The target is the PpiC domain of the chaperone SurA from Shewanella sp.

Target sequence: DVEYQIGHILIDVPNNPNSEQLEASSKRANAVLERLKSGEDFRRTAIASSSGPKALEGGIWDYMNINEMPTLFAEVINGAKKGDIIGPIKSGAGFHIIKIMD

Starting antibody Fv, with heavy (HC) and light (LC) chains each numbered sequentially: VH: QVQLVQSGAEVKKPGSSVKVSCKASGYTFTDSTINWVRQAPGQGLEWMGRILINIGNTDYNGKFKGRVTITADKSTSTAYMELSSLRSEDTAVYYCARLSAVNPEFHYWGQGTLVTVSS VL: DIVMTQTPLSLPVTPGEPASISCRSSKSLLGSGGIILLYWYLQKPGQSPQLLIYQVSDRASGVPDRFSGSGSGTDFTLKISRVEAEDVGVYYCAQLQRLPLTFGGGTKVEIK

Co-folded model of the target and the binder:
């Protein structure tokens, strides 16, 4: 039974965003992604930029078996390798950036 | 164009097994999760299980625990679902489907395979 | 397991009139990060299901704007502003949030 750990960053959008608000959030998400890909520490970036759960704890979730995690994250793990940073993934809440920690 | 093409209809006796195939084309098979969903005549949709193609992990609906086996052959881009110890209530159309969460518009269903279980 | 309860089970409509279908989940579908994996499918007679609405409210490619989805938490609605003859079939909501994936019982929309 292999367990996985993910890091998660959410760059939120306002409720019922207009196209300018959505574009602004998209640009913020891409800027965050570029900082992470250039080597910025994931935990510090999550503390600084994430609106998601566990943001103040660096965005790092507990270890889980793949069948215990939300289907979105299981799919990300299927398509990626340890250390990969995936995103931005758009949703109604904003833009998600996911890192495969371990 | 993306396609999921399933094997043909089958007539089976109670107690036997059936193995339905699902061949994918038009996208990178290993990027996907293949789900199996069945629909008894006149009834709704019932999820049976899934396989994460790249890492090979399978998960099954507990309702079918012990009777369903899902596999995949990456070299032929084909997923399989085998249902054992067939009963008359297993008569249904069986679908394979890619139901992506990460790429939420990538939802593709096979054409369905009718499996009839009768004495 | 998250039970999806769909009402009504049968919905006869006059062409040109609106239709509304309710889907309720037994547990909140508000996932981590605010993603709600609530989907609507249409199964036309003799066909495989086809995606209409993803993530509560986003229309799939090619789906007319007379279809709209809304909701949050446990209560979700699919609306058809003006039903056309090609809209007949069985509509299913589904949650893809957690395993096992579960579907509503279906709503048969037919022309009366």
């Amino acid at each position: 039974d292999v367990e996985y750990q993910i890091g998660h960053i959410l760059i939120d959008v306002p409720n019922n965003p207009n196209s300018e608000q959505l574009e602004a959030s998209s640009k913020r998400a891409n800027a965050v992604l570029e900082r992470l890909k250039s080597g910025e520490d994931f935990r510090r970036t999550a503390i600084a930029s994430s609106s998601g759960p566990k943001a103040l704890e660096g965005g790092i979730w507990d270890y889980m078996n793949i069948n215990e995690m939300p289907t979105l994250f299981a799919e990300v793990i299927n398509g990626a390798k340890k250390g990969d940073i995936i995103g931005p993934i758009k949703s109604g809440a904003g833009f998600h950036i996911i890192k495969i920690m371990d | 164009q993306v396609q999921l093409v399933q094997s043909g209809a089958e007539v089976k006796k109670p107690g036997s097994s059936v193995k339905v195939s699902c061949k994918a084309s038009g996208y990178t098979f290993t990027d996907s999760t293949i789900n199996w969903v069945r629909q008894a005549p006149g009834q709704g949709l019932e999820w049976m299980g899934r396989i994460l193609i790249n890492i090979g992990n399978t998960d099954y609906n507990g309702k079918f625990k012990g009777r369903v086996t899902i596999t995949a052959d990456k070299s032929t881009s084909t997923a399989y679902m085998e249902l054992s110890s067939l009963r008359s209530e297993d008569t249904a159309v069986y679908y394979c489907a890619r139901l992506s969460a990460v790429n939420p518009e990538f939802h593709y269903w096979g054409q369905g395979t009718l499996v009839t279980v009768s004495s | 397991d998250i039970v999806m309860t769909q009402t009504p089970l049968s919905l006869p409509v006059t062409p040109g009139e609106p239709a509304s279908i309710s889907c309720r989940s037994s547990k909140s579908l508000l996932g981590s990060g605010g993603i709600i994996l609530l989907y609507w499918y249409l199964q036309k007679p003799g066909q495989s299901p086809q995606l209409l609405i993803y993530q509560v409210s986003d229309r799939a490619s090619g789906v007319p704007d007379r279809f709209s989805g809304s909701g949050s938490g446990t209560d979700f609605t699919l609306k058809i502003s003006r039903v056309e003859a090609e809209d007949v079939g069985v509509y299913y909501c589904a949650q893809l949030q957690r395993l096992p994936l579960t579907f509503g019982g279906g709503t048969k929309v037919e022309i009366k």

All structures and binding changes here are computational predictions, not measurements.

## Candidate 1: LC I35→H

Problem: LC I35, in CDR-L1, rests against target S91 and H96. Can histidine take its place?

Solution: The mutation is predicted to be severely damaging. No reliable pose emerges, so contacts cannot tell us why.

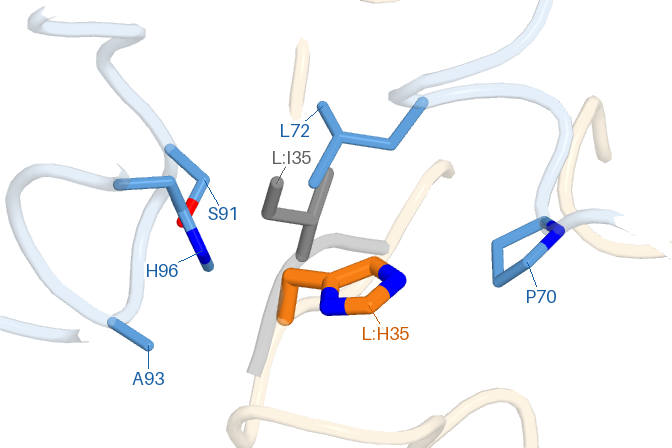
LC I35→H near target P70, L72, S91 and H96, with the old side chain gray, the new one orange and target residues blue. Only one of the repeated predictions is pictured each time, with dashes for its possible hydrogen bonds; the text goes by what most predictions agree on, which may be fewer bonds.

## Candidate 2: LC G33→W

Problem: LC G33 only grazes target H8, L10, P53, S91, A93 and H96. What happens with tryptophan here?

Solution: The modelled interface improves, and this candidate becomes the reference. The indole lies against target H8, W61, P70 and F73, probably covering a largely nonpolar patch that glycine leaves open.

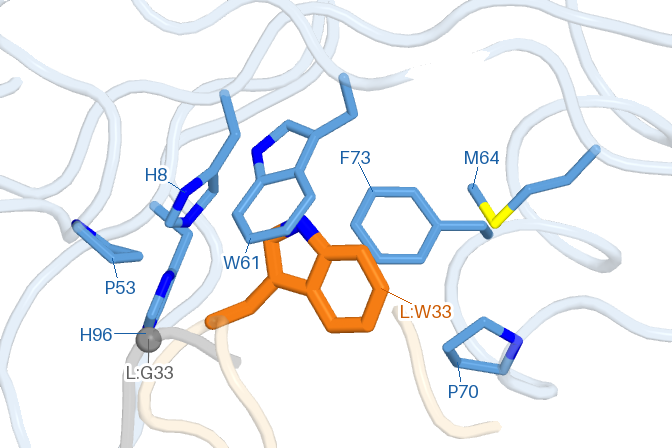
LC G33→W with target H8, W61, M64, P70 and F73.

## Candidate 3: HC S100→N

Problem: HC S100, in CDR-H3, hydrogen-bonds to target E75. How does asparagine compare?

Solution: It is predicted to be damaging, so serine stays. Asparagine keeps the bond, and target E75 gains contacts with HC T33 and a salt bridge to HC R98, but loses its bond to the HC A101 backbone. The longer side chain may disturb how the loop holds the glutamate.

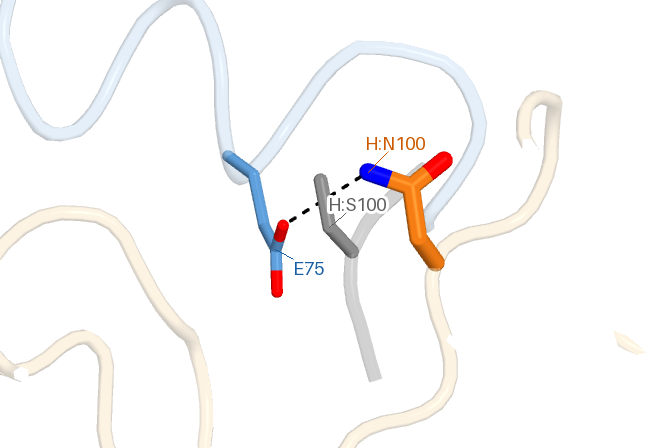
HC S100→N beside target E75.

## Candidate 4: HC T30→A

Problem: In the reference, the backbone of HC T30, in CDR-H1, hydrogen-bonds to target N78. Does a change to alanine matter?

Solution: The mutation is predicted to be tolerated, without displacing the reference. Alanine only brushes target N78, suggesting that this particular bond contributes little.

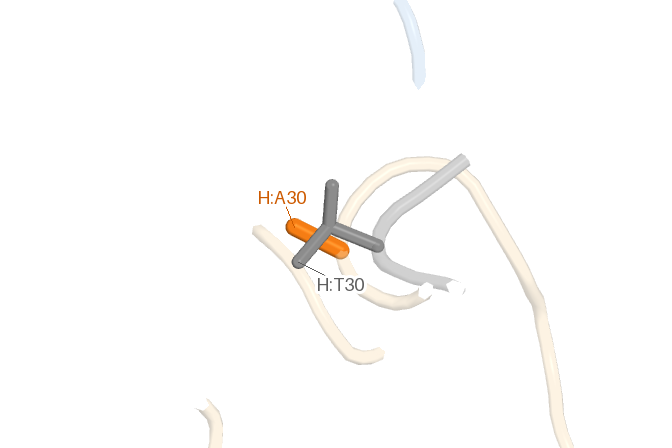
HC T30→A, with no target residue near enough to draw.

## Candidate 5: LC I35→H

Problem: LC I35 still touches target S91 and H96. How does histidine fare now that LC W33 is nearby?

Solution: The modelled interface deteriorates, and isoleucine remains. Histidine meets target L72 instead, while HC A101 loses its backbone bond to target E75. A polar ring may be a poor partner for leucine.

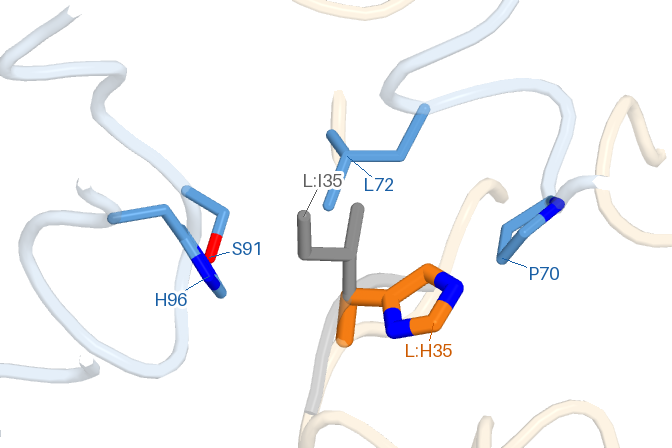
LC I35→H with target P70, L72, S91 and H96.

## Candidate 6: LC L99→R

Problem: LC L99, in CDR-L3, leans on target T71. What does arginine do here?

Solution: Predicted binding is about the same, and the reference stands. Arginine hydrogen-bonds to the backbone of target N67, a residue HC R50 now also engages. These gains may merely offset the lost contacts with target T71 and between LC S32 and target W61.

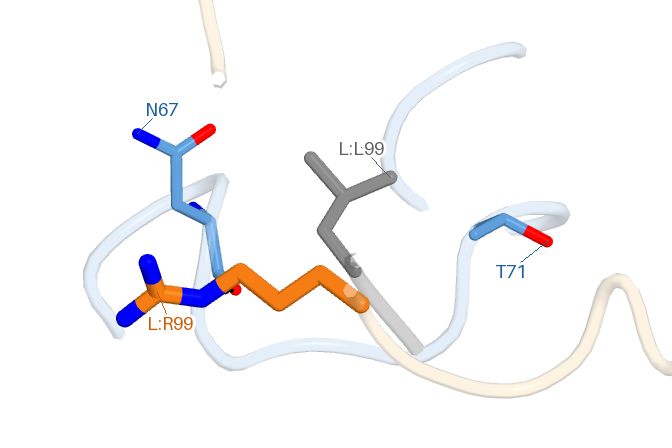
LC L99→R with target N67 and T71.

## Candidate 7: LC S32→R

Problem: LC S32, in CDR-L1, sits against target W61. What follows if it becomes arginine?

Solution: This is predicted to be damaging and is not kept. Arginine reaches target W61 and M64, but distant contacts rearrange: some form, while HC D59 leaves target N67 and HC A101 loses its bond to target E75. Accommodating the long, charged side chain may shift the whole antibody.

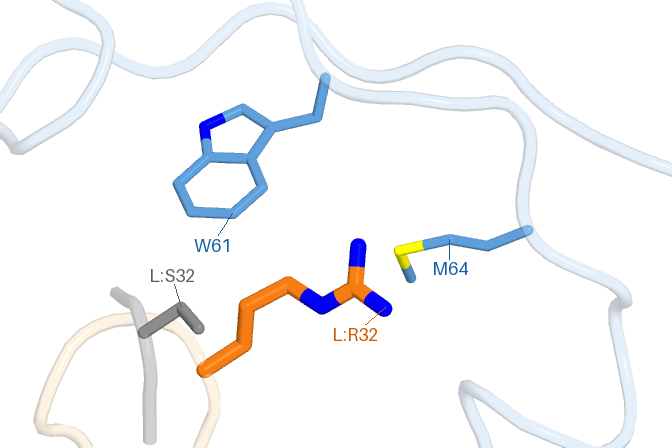
LC S32→R with target W61 and M64.

## Candidate 8: HC L52→S

Problem: HC L52, in CDR-H2, contacts target I66, A74 and N78. Will serine serve?

Solution: The modelled interface deteriorates sharply, so leucine stays. Serine scarcely reaches target N78, HC N57 and D59 lose their packing, and HC S100 loses its bond to target E75. Leucine's nonpolar bulk probably seats this side of the interface.

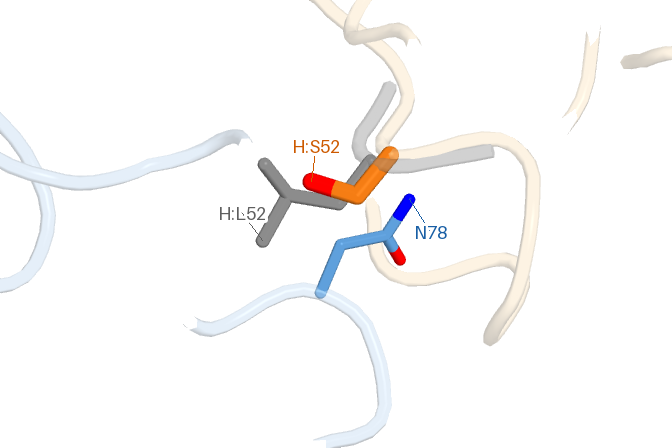
HC L52→S near target N78, with the old binder laid onto the new pose.

## Candidate 9: LC I35→L

Problem: Suppose LC I35, against target S91 and H96, becomes its isomer leucine. What should we expect?

Solution: The swap is predicted to be tolerated, and the reference is unchanged. Leucine keeps target H96 and trades target S91 for L72, apparently an even exchange for a side chain of similar size and hydrophobicity.

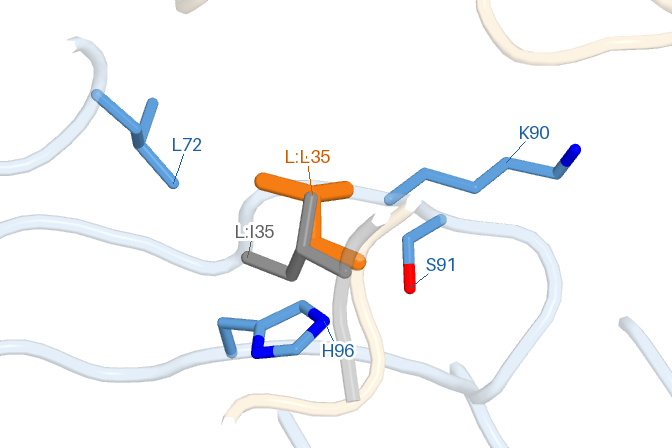
LC I35→L with target L72, K90, S91 and H96.

## Candidate 10: HC I55→H

Problem: HC I55, in CDR-H2, bonds to target N78 through its backbone. What difference does histidine make?

Solution: The modelled interface deteriorates, and the mutation is dropped. Histidine keeps that bond, adds one to target Y4 and touches target I77 and N78, while LC Q55 loses its bond to the target K90 backbone. The new contacts may not repay the cost of partly burying a polar ring.

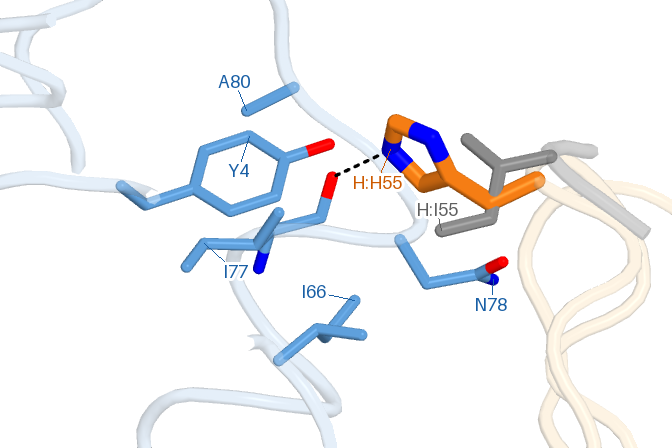
HC I55→H with target Y4, I66, I77 and N78.

## Candidate 11: LC I35→F

Problem: Consider LC I35 again, next to target S91 and H96. How does phenylalanine do?

Solution: It is predicted to be advantageous and joins LC W33 in the reference. The ring settles against target L72 and F73. Since leucine is neutral and histidine unfavorable, the site seems to reward a side chain that is both large and nonpolar.

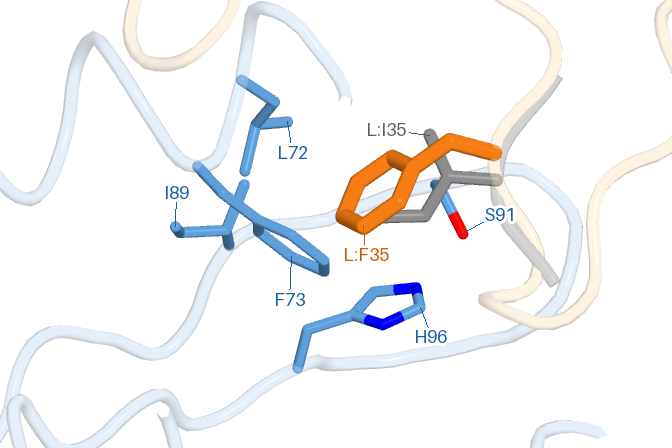
LC I35→F with target L72, F73, S91 and H96.

## Candidate 12: HC T33→I

Problem: HC T33, in CDR-H1, has no consistent contact with the target. What does isoleucine bring?

Solution: The modelled interface holds level, so threonine is retained. Isoleucine touches target E75, but a hydrocarbon probably gains little beside a charged residue.

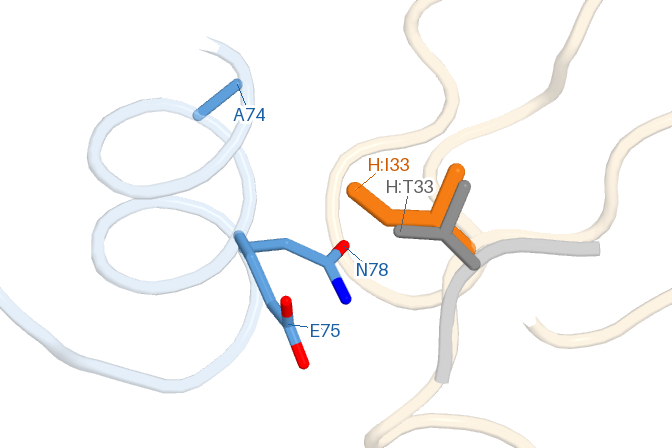
HC T33→I with target A74, E75 and N78.

## Candidate 13: HC V102→H

Problem: HC V102, in CDR-H3, nestles among target L72, E75 and I89, with a backbone bond to the glutamate. Is there room for histidine?

Solution: Histidine is predicted to be tolerated, though it is not adopted. It touches the same residues, but the backbone bond disappears, as do bonds from LC W33, Q55 and Q97. Packing may matter more here than those bonds.

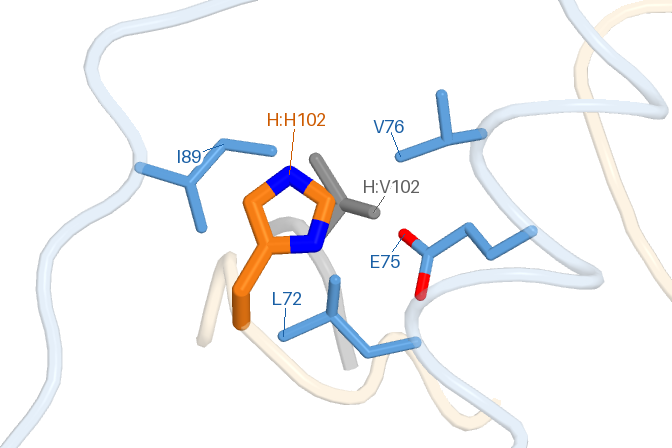
HC V102→H with target L72, E75, V76 and I89.

## Candidate 14: HC I53→V

Problem: HC I53, in CDR-H2, makes only glancing contact with target N78. What if it shrinks to valine?

Solution: Predicted binding hardly moves, and the reference stays. Valine is just as peripheral, so the missing carbon probably does little at the interface.

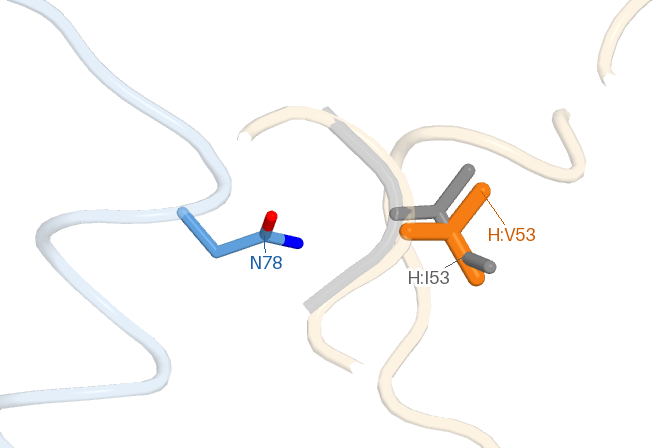
HC I53→V near target N78.

## Candidate 15: HC I55→H

Problem: HC I55 retains its backbone bond to target N78. Does histidine behave differently with LC F35 in place?

Solution: Again it is predicted to be damaging and is set aside. Histidine bonds to the backbones of target I77 and N78, but HC L52 loses target I66, and target E75 swaps its bonds with HC S100 and A101 for bonds with HC T33. The ring may unsettle more valuable contacts.

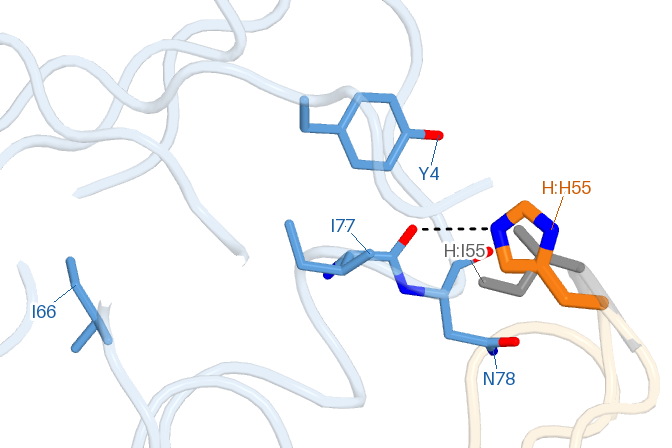
HC I55→H among target Y4, I66, I77 and N78.

## Candidate 16: LC S32→P

Problem: LC S32 now only skims target P53 and W61. How does proline fare in this loop?

Solution: The modelled interface improves, giving a new reference. Proline rests on target W61, although LC W33 loses a backbone bond to target H96. Unlike arginine, proline offers a compact nonpolar ring, which probably suits the indole and may stiffen the loop.

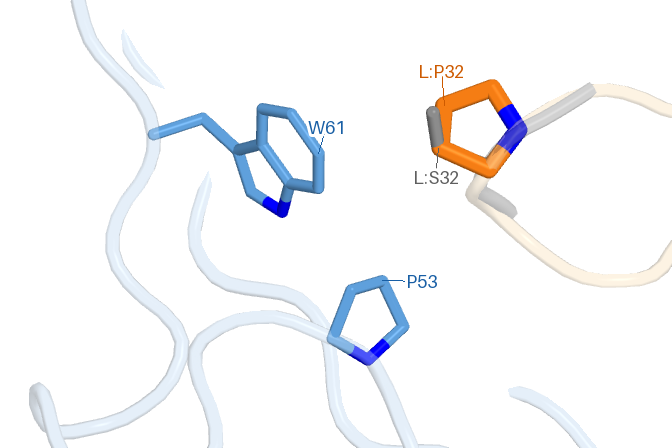
LC S32→P with target P53 and W61.

## Candidate 17: LC F35→I

Problem: LC F35 contacts target P70, L72 and F73. With LC P32 present, what does restoring isoleucine do?

Solution: The reversal is predicted to be damaging, so phenylalanine stays. Isoleucine touches target L72 and H96 but misses P70 and F73, and LC L99 loses target N67. This supports the idea that the ring's reach into the nonpolar patch matters.

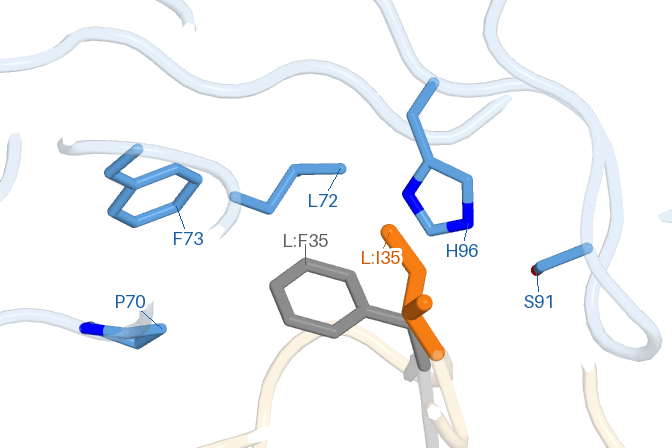
LC F35→I with target P70, L72, F73, S91 and H96.

## What the predictions favor

The best design is candidate 16, which carries LC S32→P, G33→W and I35→F and is predicted to bind far better than the start.

Final sequence: VH: QVQLVQSGAEVKKPGSSVKVSCKASGYTFTDSTINWVRQAPGQGLEWMGRILINIGNTDYNGKFKGRVTITADKSTSTAYMELSSLRSEDTAVYYCARLSAVNPEFHYWGQGTLVTVSS VL: DIVMTQTPLSLPVTPGEPASISCRSSKSLLGPWGFILLYWYLQKPGQSPQLLIYQVSDRASGVPDRFSGSGSGTDFTLKISRVEAEDVGVYYCAQLQRLPLTFGGGTKVEIK

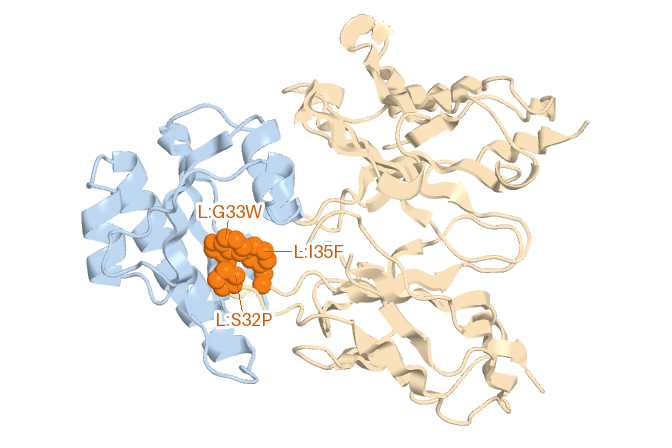
The whole final complex, with the target pale blue, the binder pale orange and side chains that differ from the start as orange spheres.

The predictions favor nonpolar rings in CDR-L1: proline at LC 32 against target W61, tryptophan at LC 33 across target H8, W61, M64, P70 and F73, and phenylalanine at LC 35 against target P70, L72 and F73.

They also favor keeping hydrophobic leucine at HC 52 against target I66 and A74, isoleucine at HC 55, and a small hydrogen-bond donor, serine, at HC 100 for target E75. Backbone bonds from the HC loops to target E75 and N78 complete this side. HC 30, 33, 53 and 102 and LC 99 accept the mutations tried, without predicted gain.

The predictions argue against histidine at LC 35 or HC 55, arginine at LC 32, asparagine at HC 100 and especially serine at HC 52. On this target, the modelled gains come from covering the nonpolar patch, whereas added polar contacts alone bring no improvement.